Editing a minibinder against a bacterial DUF1653 domain-containing protein

Target, a bacterial DUF1653 domain-containing protein: MNETLPCFSALAQTIAVGNVYVHYNKGLRYKILGIARHSESLEELVVYQALYGENAIWVRPLGMFLENVVIDGHSRPRFKLDS

Starting binder: MKKDYKEIEPIDAKNKSKLYLRFIPKRNVYELILVEGDKEAVMVVPRENVEIISDDIIKVFGLLFRKLKQ

Every structure and outcome here comes from computed predictions rather than laboratory measurements.

Problem: The binder's Glu40, in its fourth strand, rests against target Ser39 and hydrogen-bonds to it through the backbone. What happens with histidine in place of Glu40?

Solution: The edit is predicted to impair binding, and the starting design remains the incumbent, or best so far. The mutant has no reliable placement on the target, so its contacts cannot explain why.

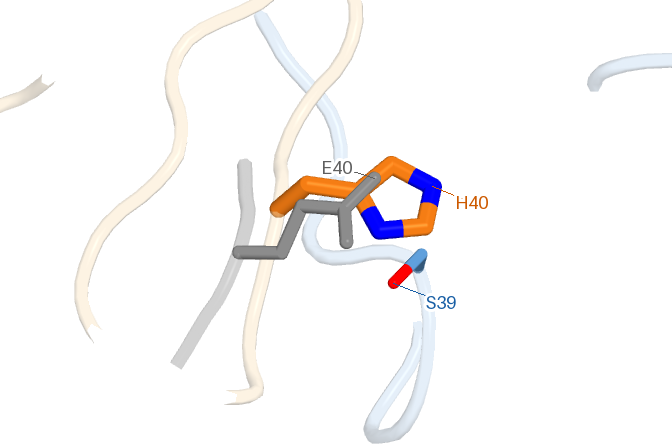
Histidine in place of Glu40 near target Ser39, with the old side chain gray, the new one orange and the target blue. Each close-up shows one of several predicted models, with close polar atoms joined by dashes; the description keeps to bonds found in a majority of the models.

Problem: On the same strand, Met43 lies across target Gly34, Ile35, Ala36 and Val47. How does phenylalanine in place of Met43 fare?

Solution: It ranks worse, with no convincing bound arrangement. A rigid ring may fit this nonpolar patch less well than flexible methionine.

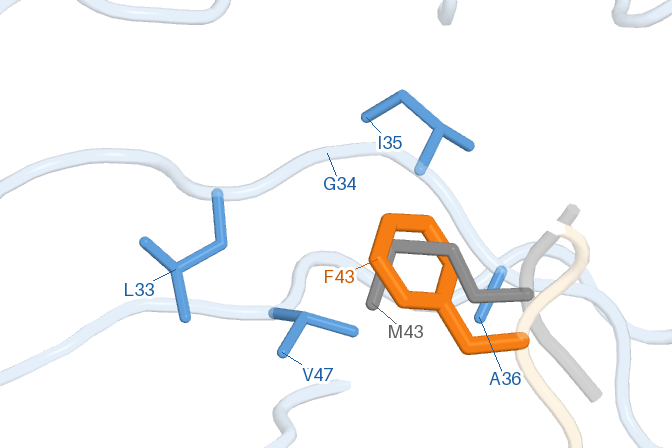
Phenylalanine in place of Met43, with target Leu33, Gly34, Ile35, Ala36 and Val47.

Problem: What about valine in place of Glu40, opposite target Ser39?

Solution: Computed binding goes down, and the binder's position becomes uncertain. Valine generally suits strands, so favoring a strand shape is probably not enough here.

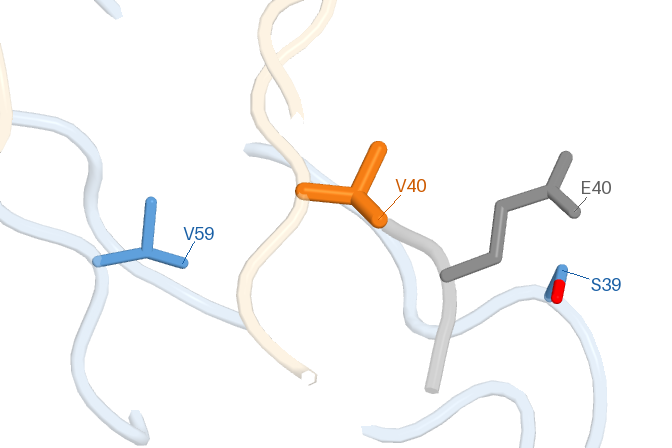
Valine in place of Glu40, overlaid on the incumbent's pose near target Ser39 and Val59.

Problem: Does a smaller side chain, alanine in place of Glu40, suit the pairing with target Ser39?

Solution: This edit is predicted to be harmful and gives no dependable complex. All three replacements retain the backbone groups that bond to the target, which suggests that glutamate's side chain contributes too.

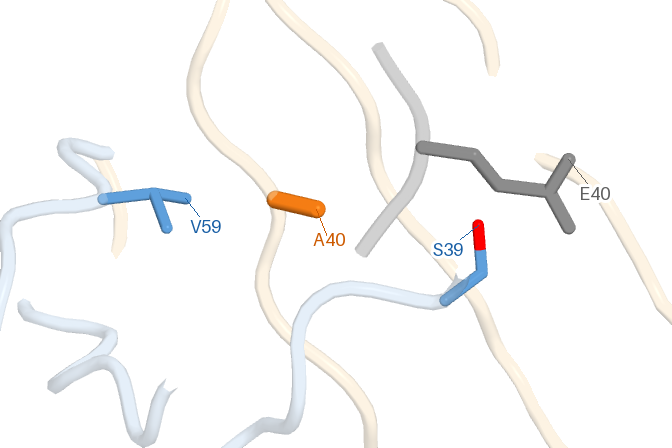
Alanine in place of Glu40, overlaid on the incumbent's pose near target Ser39 and Val59.

Problem: Binder Met43 covers target Gly34 through Ala36, plus Val47. What does tyrosine in place of Met43 do?

Solution: The mutant ranks worse than the starting design and cannot be placed with confidence. As with phenylalanine, the broad ring is a plausible cause.

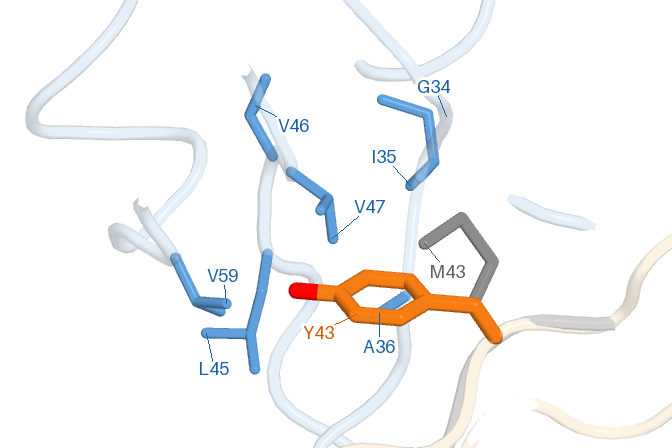
Tyrosine in place of Met43, overlaid on the incumbent's pose by target residues including Gly34, Ile35, Ala36 and Val47.

Problem: Lys39, also in the binder's fourth strand, leans on target His38. What follows from methionine in place of Lys39?

Solution: Computed binding goes up sharply, and this mutant becomes the incumbent. Met39 settles against target Leu45 and Val59, nonpolar partners that likely suit it better than they would charged lysine. Binder Glu40 adds a hydrogen bond to target Ser39, while binder Asn15 loses one to the backbone of target Ile57.

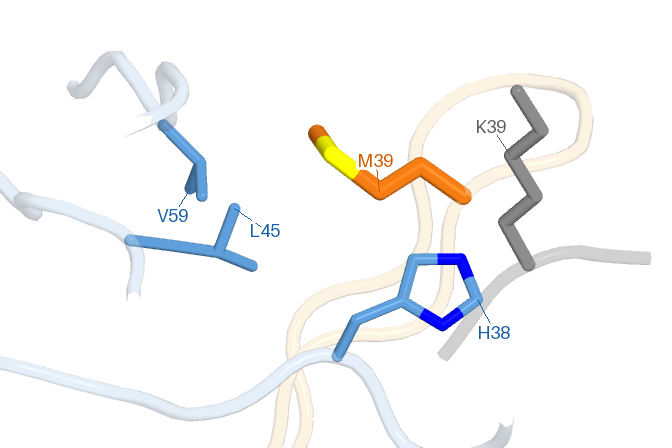
Methionine in place of Lys39, with target His38, Leu45 and Val59.

Problem: Lys16, in a binder loop, touches target Trp58. How does methionine in place of Lys16 compare?

Solution: It is predicted to be harmless, ranking about level, and is not kept. Met16 touches target Ala56 and Trp58 and pairs its backbone with target Ile57, but the extra contacts bring no clear advantage.

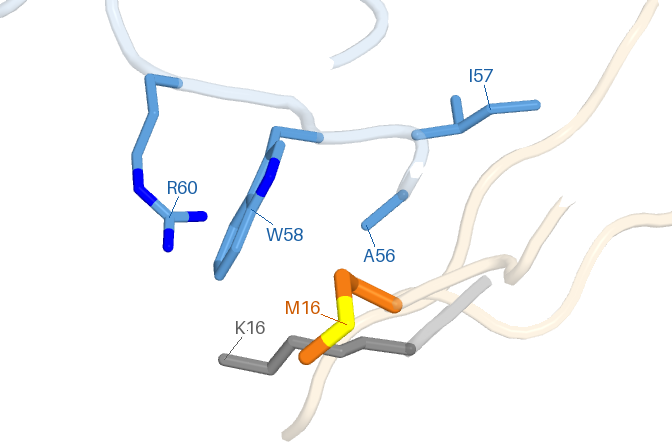
Methionine in place of Lys16, with target Ala56, Ile57, Trp58 and Arg60.

Problem: In the same loop, Ala13 sits against target Asn55. What is the effect of proline in place of Ala13?

Solution: The edit is predicted to improve binding and is carried forward. Pro13 makes no lasting contact, but binder Asn15 and Ser17 gain hydrogen bonds to the target backbone at Asn55 and Ile57, respectively. Proline's restricted backbone may shape the loop favorably, although some contacts elsewhere disappear.

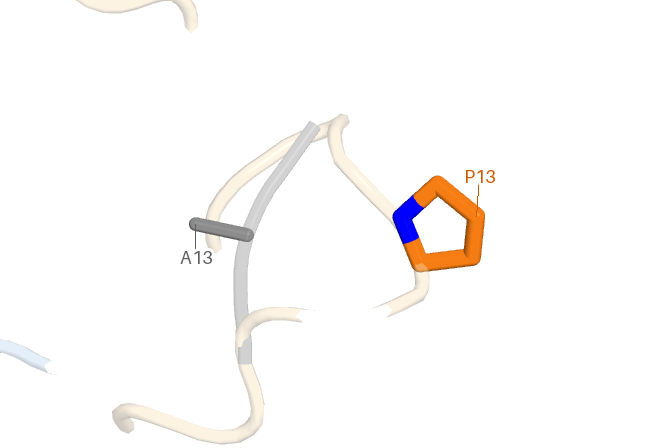
Proline in place of Ala13, with the old binder overlaid on the new pose and no target residue near enough to draw.

Problem: Binder Asn15 now hydrogen-bonds to the backbone of target Asn55. What comes of serine in place of Asn15?

Solution: The mutant ranks far worse. Ser15 only grazes target Ile57, and binder Ser17 and Glu36 lose their bonds to the target backbone. Serine may be too short to stand in for the amide.

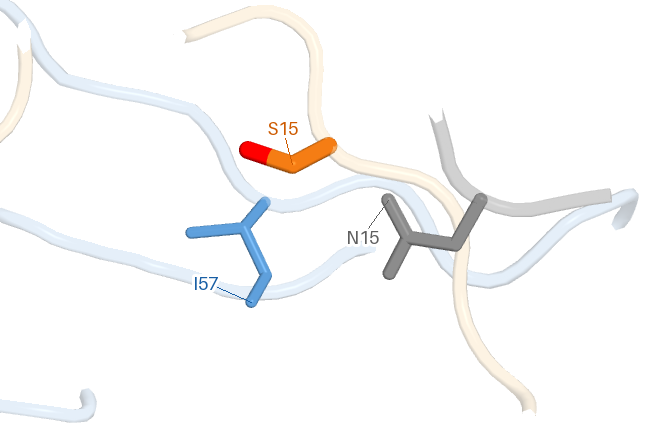
Serine in place of Asn15 near target Ile57, with the old binder overlaid on the new pose.

Problem: The binder loop's Asp12 hydrogen-bonds to target Asn55. Does glutamate in place of Asp12 make a difference?

Solution: It is predicted to diminish binding greatly. Glu12 finds no steady partner, and binder Asn15 switches its bond to target Ile57 as binder Ser17 lets go. With charge unchanged, the added length probably disturbs the loop's fit.

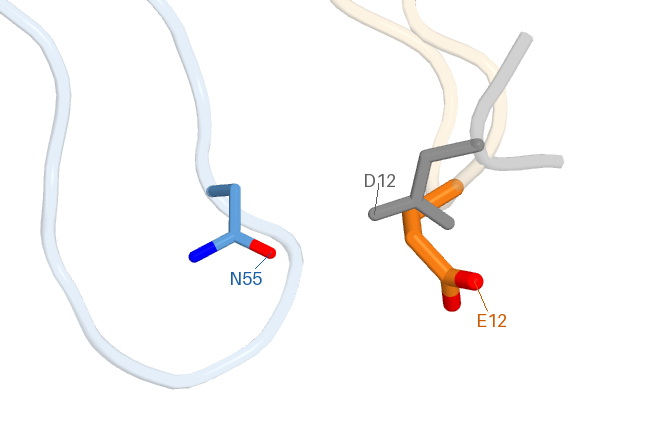
Glutamate in place of Asp12, with target Asn55.

Problem: Phe61, in another binder loop, rests on target Leu33 and bonds through its backbone to target Lys31. How about glutamate in place of Phe61?

Solution: Computed binding goes down. Glu61 hardly reaches target Leu33, and a charged group is likely a poor substitute for a ring against this greasy side chain.

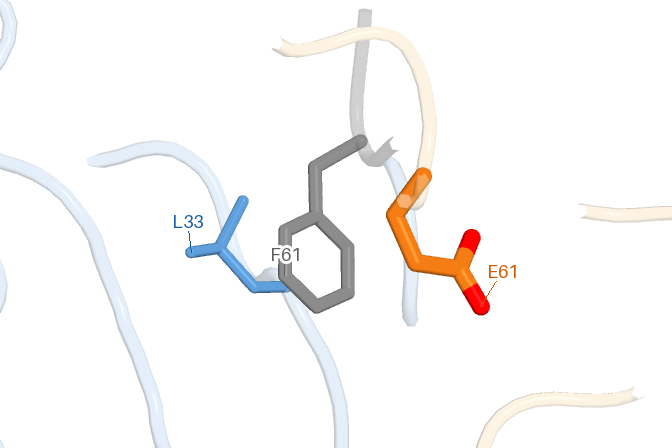
Glutamate in place of Phe61, with target Leu33.

Problem: Binder loop residue Glu9 has no consistent target contact. What happens with histidine in place of Glu9?

Solution: This mutant ranks better and takes over as the incumbent. The binder shifts, and His9 touches and hydrogen-bonds to target Glu54, plausibly a more welcome neighbor for that acid than another glutamate. Binder Leu19 and Met43 gain contacts with target Ile57 and Leu33, respectively, while the loop bonds that arrived with Pro13 vanish.

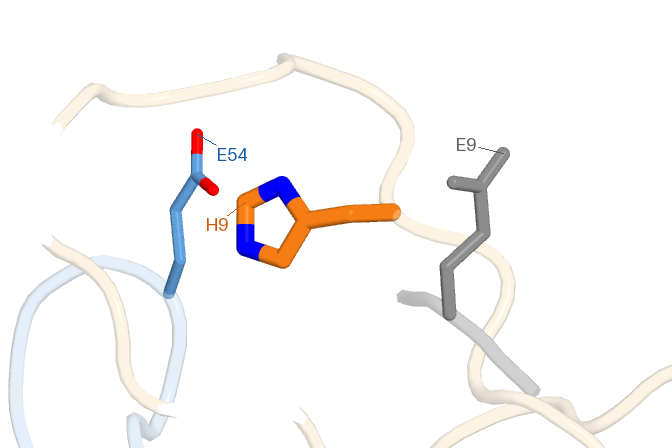
Histidine in place of Glu9 near target Glu54, with the old binder overlaid on the new pose.

Problem: Next along the binder, Pro10 has no steady partner on the target. How does glutamine in place of Pro10 fare?

Solution: It is predicted to be very harmful. Gln10 just brushes target Gln49 and Asn55, while binder His9 and Phe61 lose hydrogen bonds to the target and binder Leu19 leaves target Ile57. Proline's stiffness may help position the loop.

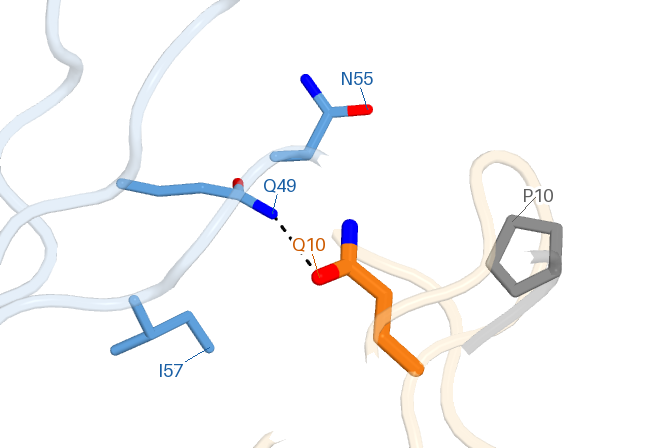
Glutamine in place of Pro10 near target Gln49, Asn55 and Ile57, with the old binder overlaid on the new pose.

Problem: Binder Met43 now spans target Leu33 through Ala36, along with Val47. What does glutamine in place of Met43 do?

Solution: Computed binding goes down steeply, and no trustworthy pose emerges. Glutamine is close to methionine in size, so the likely cost is burying a polar amide against a nonpolar surface.

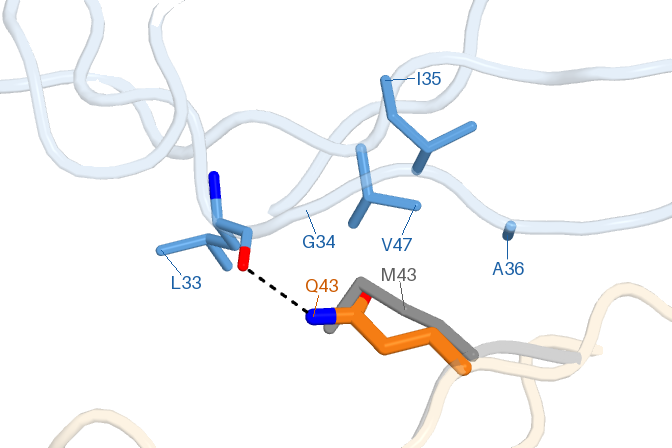
Glutamine in place of Met43, with target Leu33, Gly34, Ile35, Ala36 and Val47.

Problem: Ala41, in the binder's fourth strand, lightly contacts target Ala36 through Ser39 and Leu45. What about isoleucine in place of Ala41?

Solution: The mutant ranks far worse, with its placement unresolved. There may be too little room for a branched side chain where the strands meet.

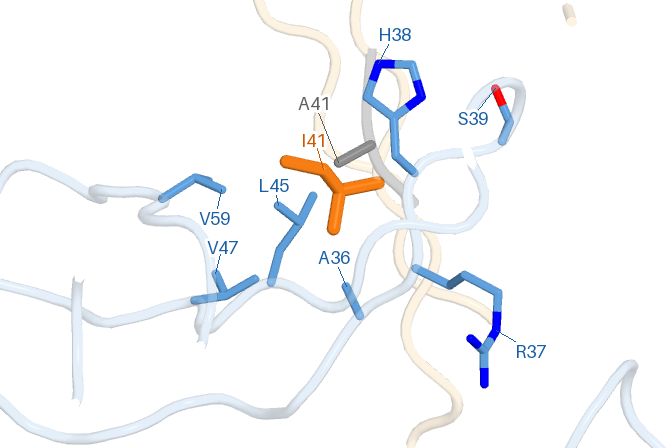
Isoleucine in place of Ala41, with target Ala36 through Ser39, Leu45, Val47 and Val59.

Problem: Leucine branches farther from the backbone. How does leucine in place of Ala41 suit that spot by target Ala36 through Ser39?

Solution: It is predicted to impair binding severely, again without a credible complex. Two differently shaped replacements now point to size as the likely limit.

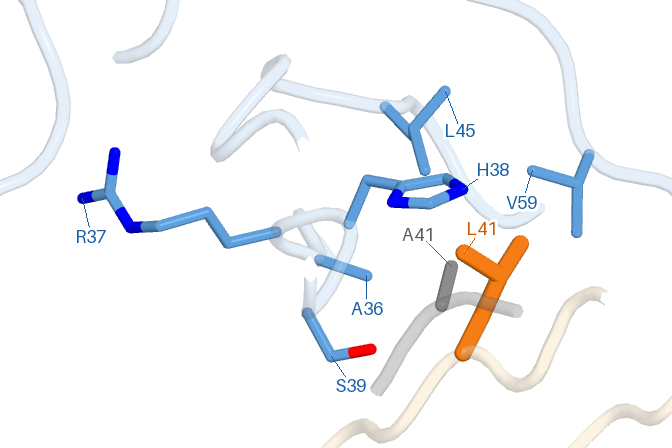
Leucine in place of Ala41, with target Ala36 through Ser39, Leu45 and Val59.

Problem: Glu36, in the binder's third strand, forms a salt bridge with target Arg60. What follows from aspartate in place of Glu36?

Solution: The mutant ranks worse. Asp36 keeps the charge but makes no stable contact, presumably because its shorter side chain cannot reach the arginine.

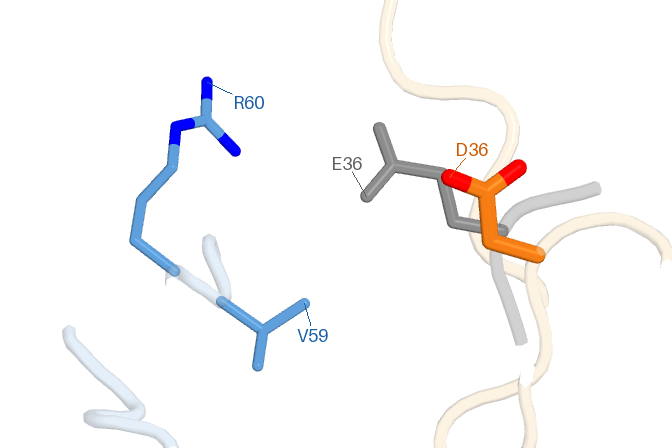
Aspartate in place of Glu36, with target Val59 and Arg60.

Problem: Leu19, in the binder's second strand, lies against target Ile57. How does histidine in place of Leu19 compare?

Solution: The edit is predicted to boost binding and joins the incumbent. His19 still touches target Ile57 and also hydrogen-bonds to its backbone, a dual role that may explain the gain. Binder Asn15 engages target Ile57 and Trp58, and binder Met39 regains contact with target Leu45, although binder His9 loses its bond to target Glu54.

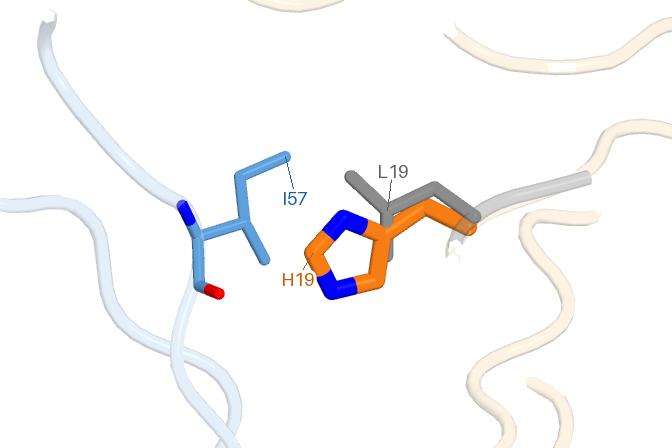
Histidine in place of Leu19, with target Ile57.

Problem: Val44, in the binder's fourth strand, makes no regular target contact. Does isoleucine in place of Val44 matter?

Solution: Computed binding is about unchanged, so the incumbent stays. Ile44 does not engage the target either, which probably explains the tolerance, though binder Met39 slips off target Leu45.

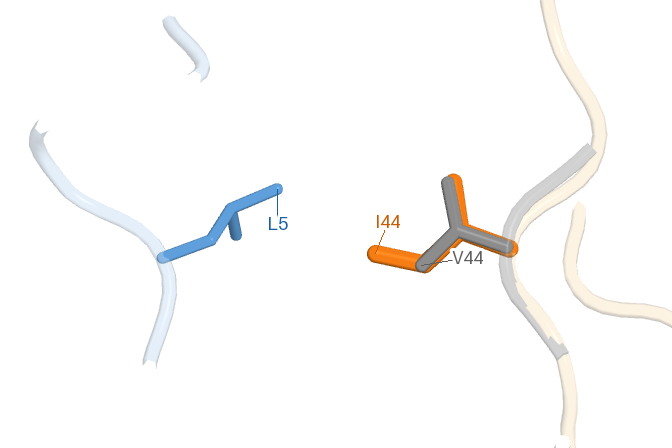
Isoleucine in place of Val44, with target Leu5.

The best design overall carries His9, Pro13, His19 and Met39, and it ranks far better than the start, with a confidently predicted interface.

Final binder: MKKDYKEIHPIDPKNKSKHYLRFIPKRNVYELILVEGDMEAVMVVPRENVEIISDDIIKVFGLLFRKLKQ

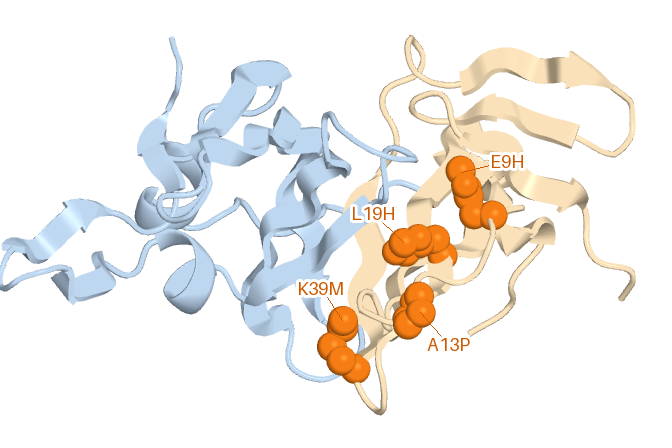
The final complex, with the target pale blue, the binder pale orange and the side chains that differ from the start as orange spheres.

The predictions favor a binder that pairs a strand with this target, with Glu40 and Val42 bonding backbone to backbone with target Ser39 and Arg37. Along that binder strand, they prefer glutamate at 40, small alanine at 41 and flexible, nonpolar methionines on either side: Met39 for target Leu45 and Val59, and Met43 for target Leu33 through Ala36 and Val47. Binder Leu34, Phe61 and Leu63 extend the nonpolar cover over target Val47, Val59, Leu33 and Ile57.

The backbone of target Ile57 is best served in these models by side chains that can hydrogen-bond to it, as binder Asn15 and His19 do. In the nearby binder loop, prolines at 10 and 13 are favored, perhaps for shape. Binder His9, Asp12 and Glu36 also outrank the alternatives tried, though none is among the final design's main contacts.

The predictions argue against aromatic rings or a polar amide at binder position 43, bulk at 41 and a negative charge at 61. They also discourage seemingly mild changes of length at 12, 15 and 36, where reach appears to matter even when charge or polarity is preserved.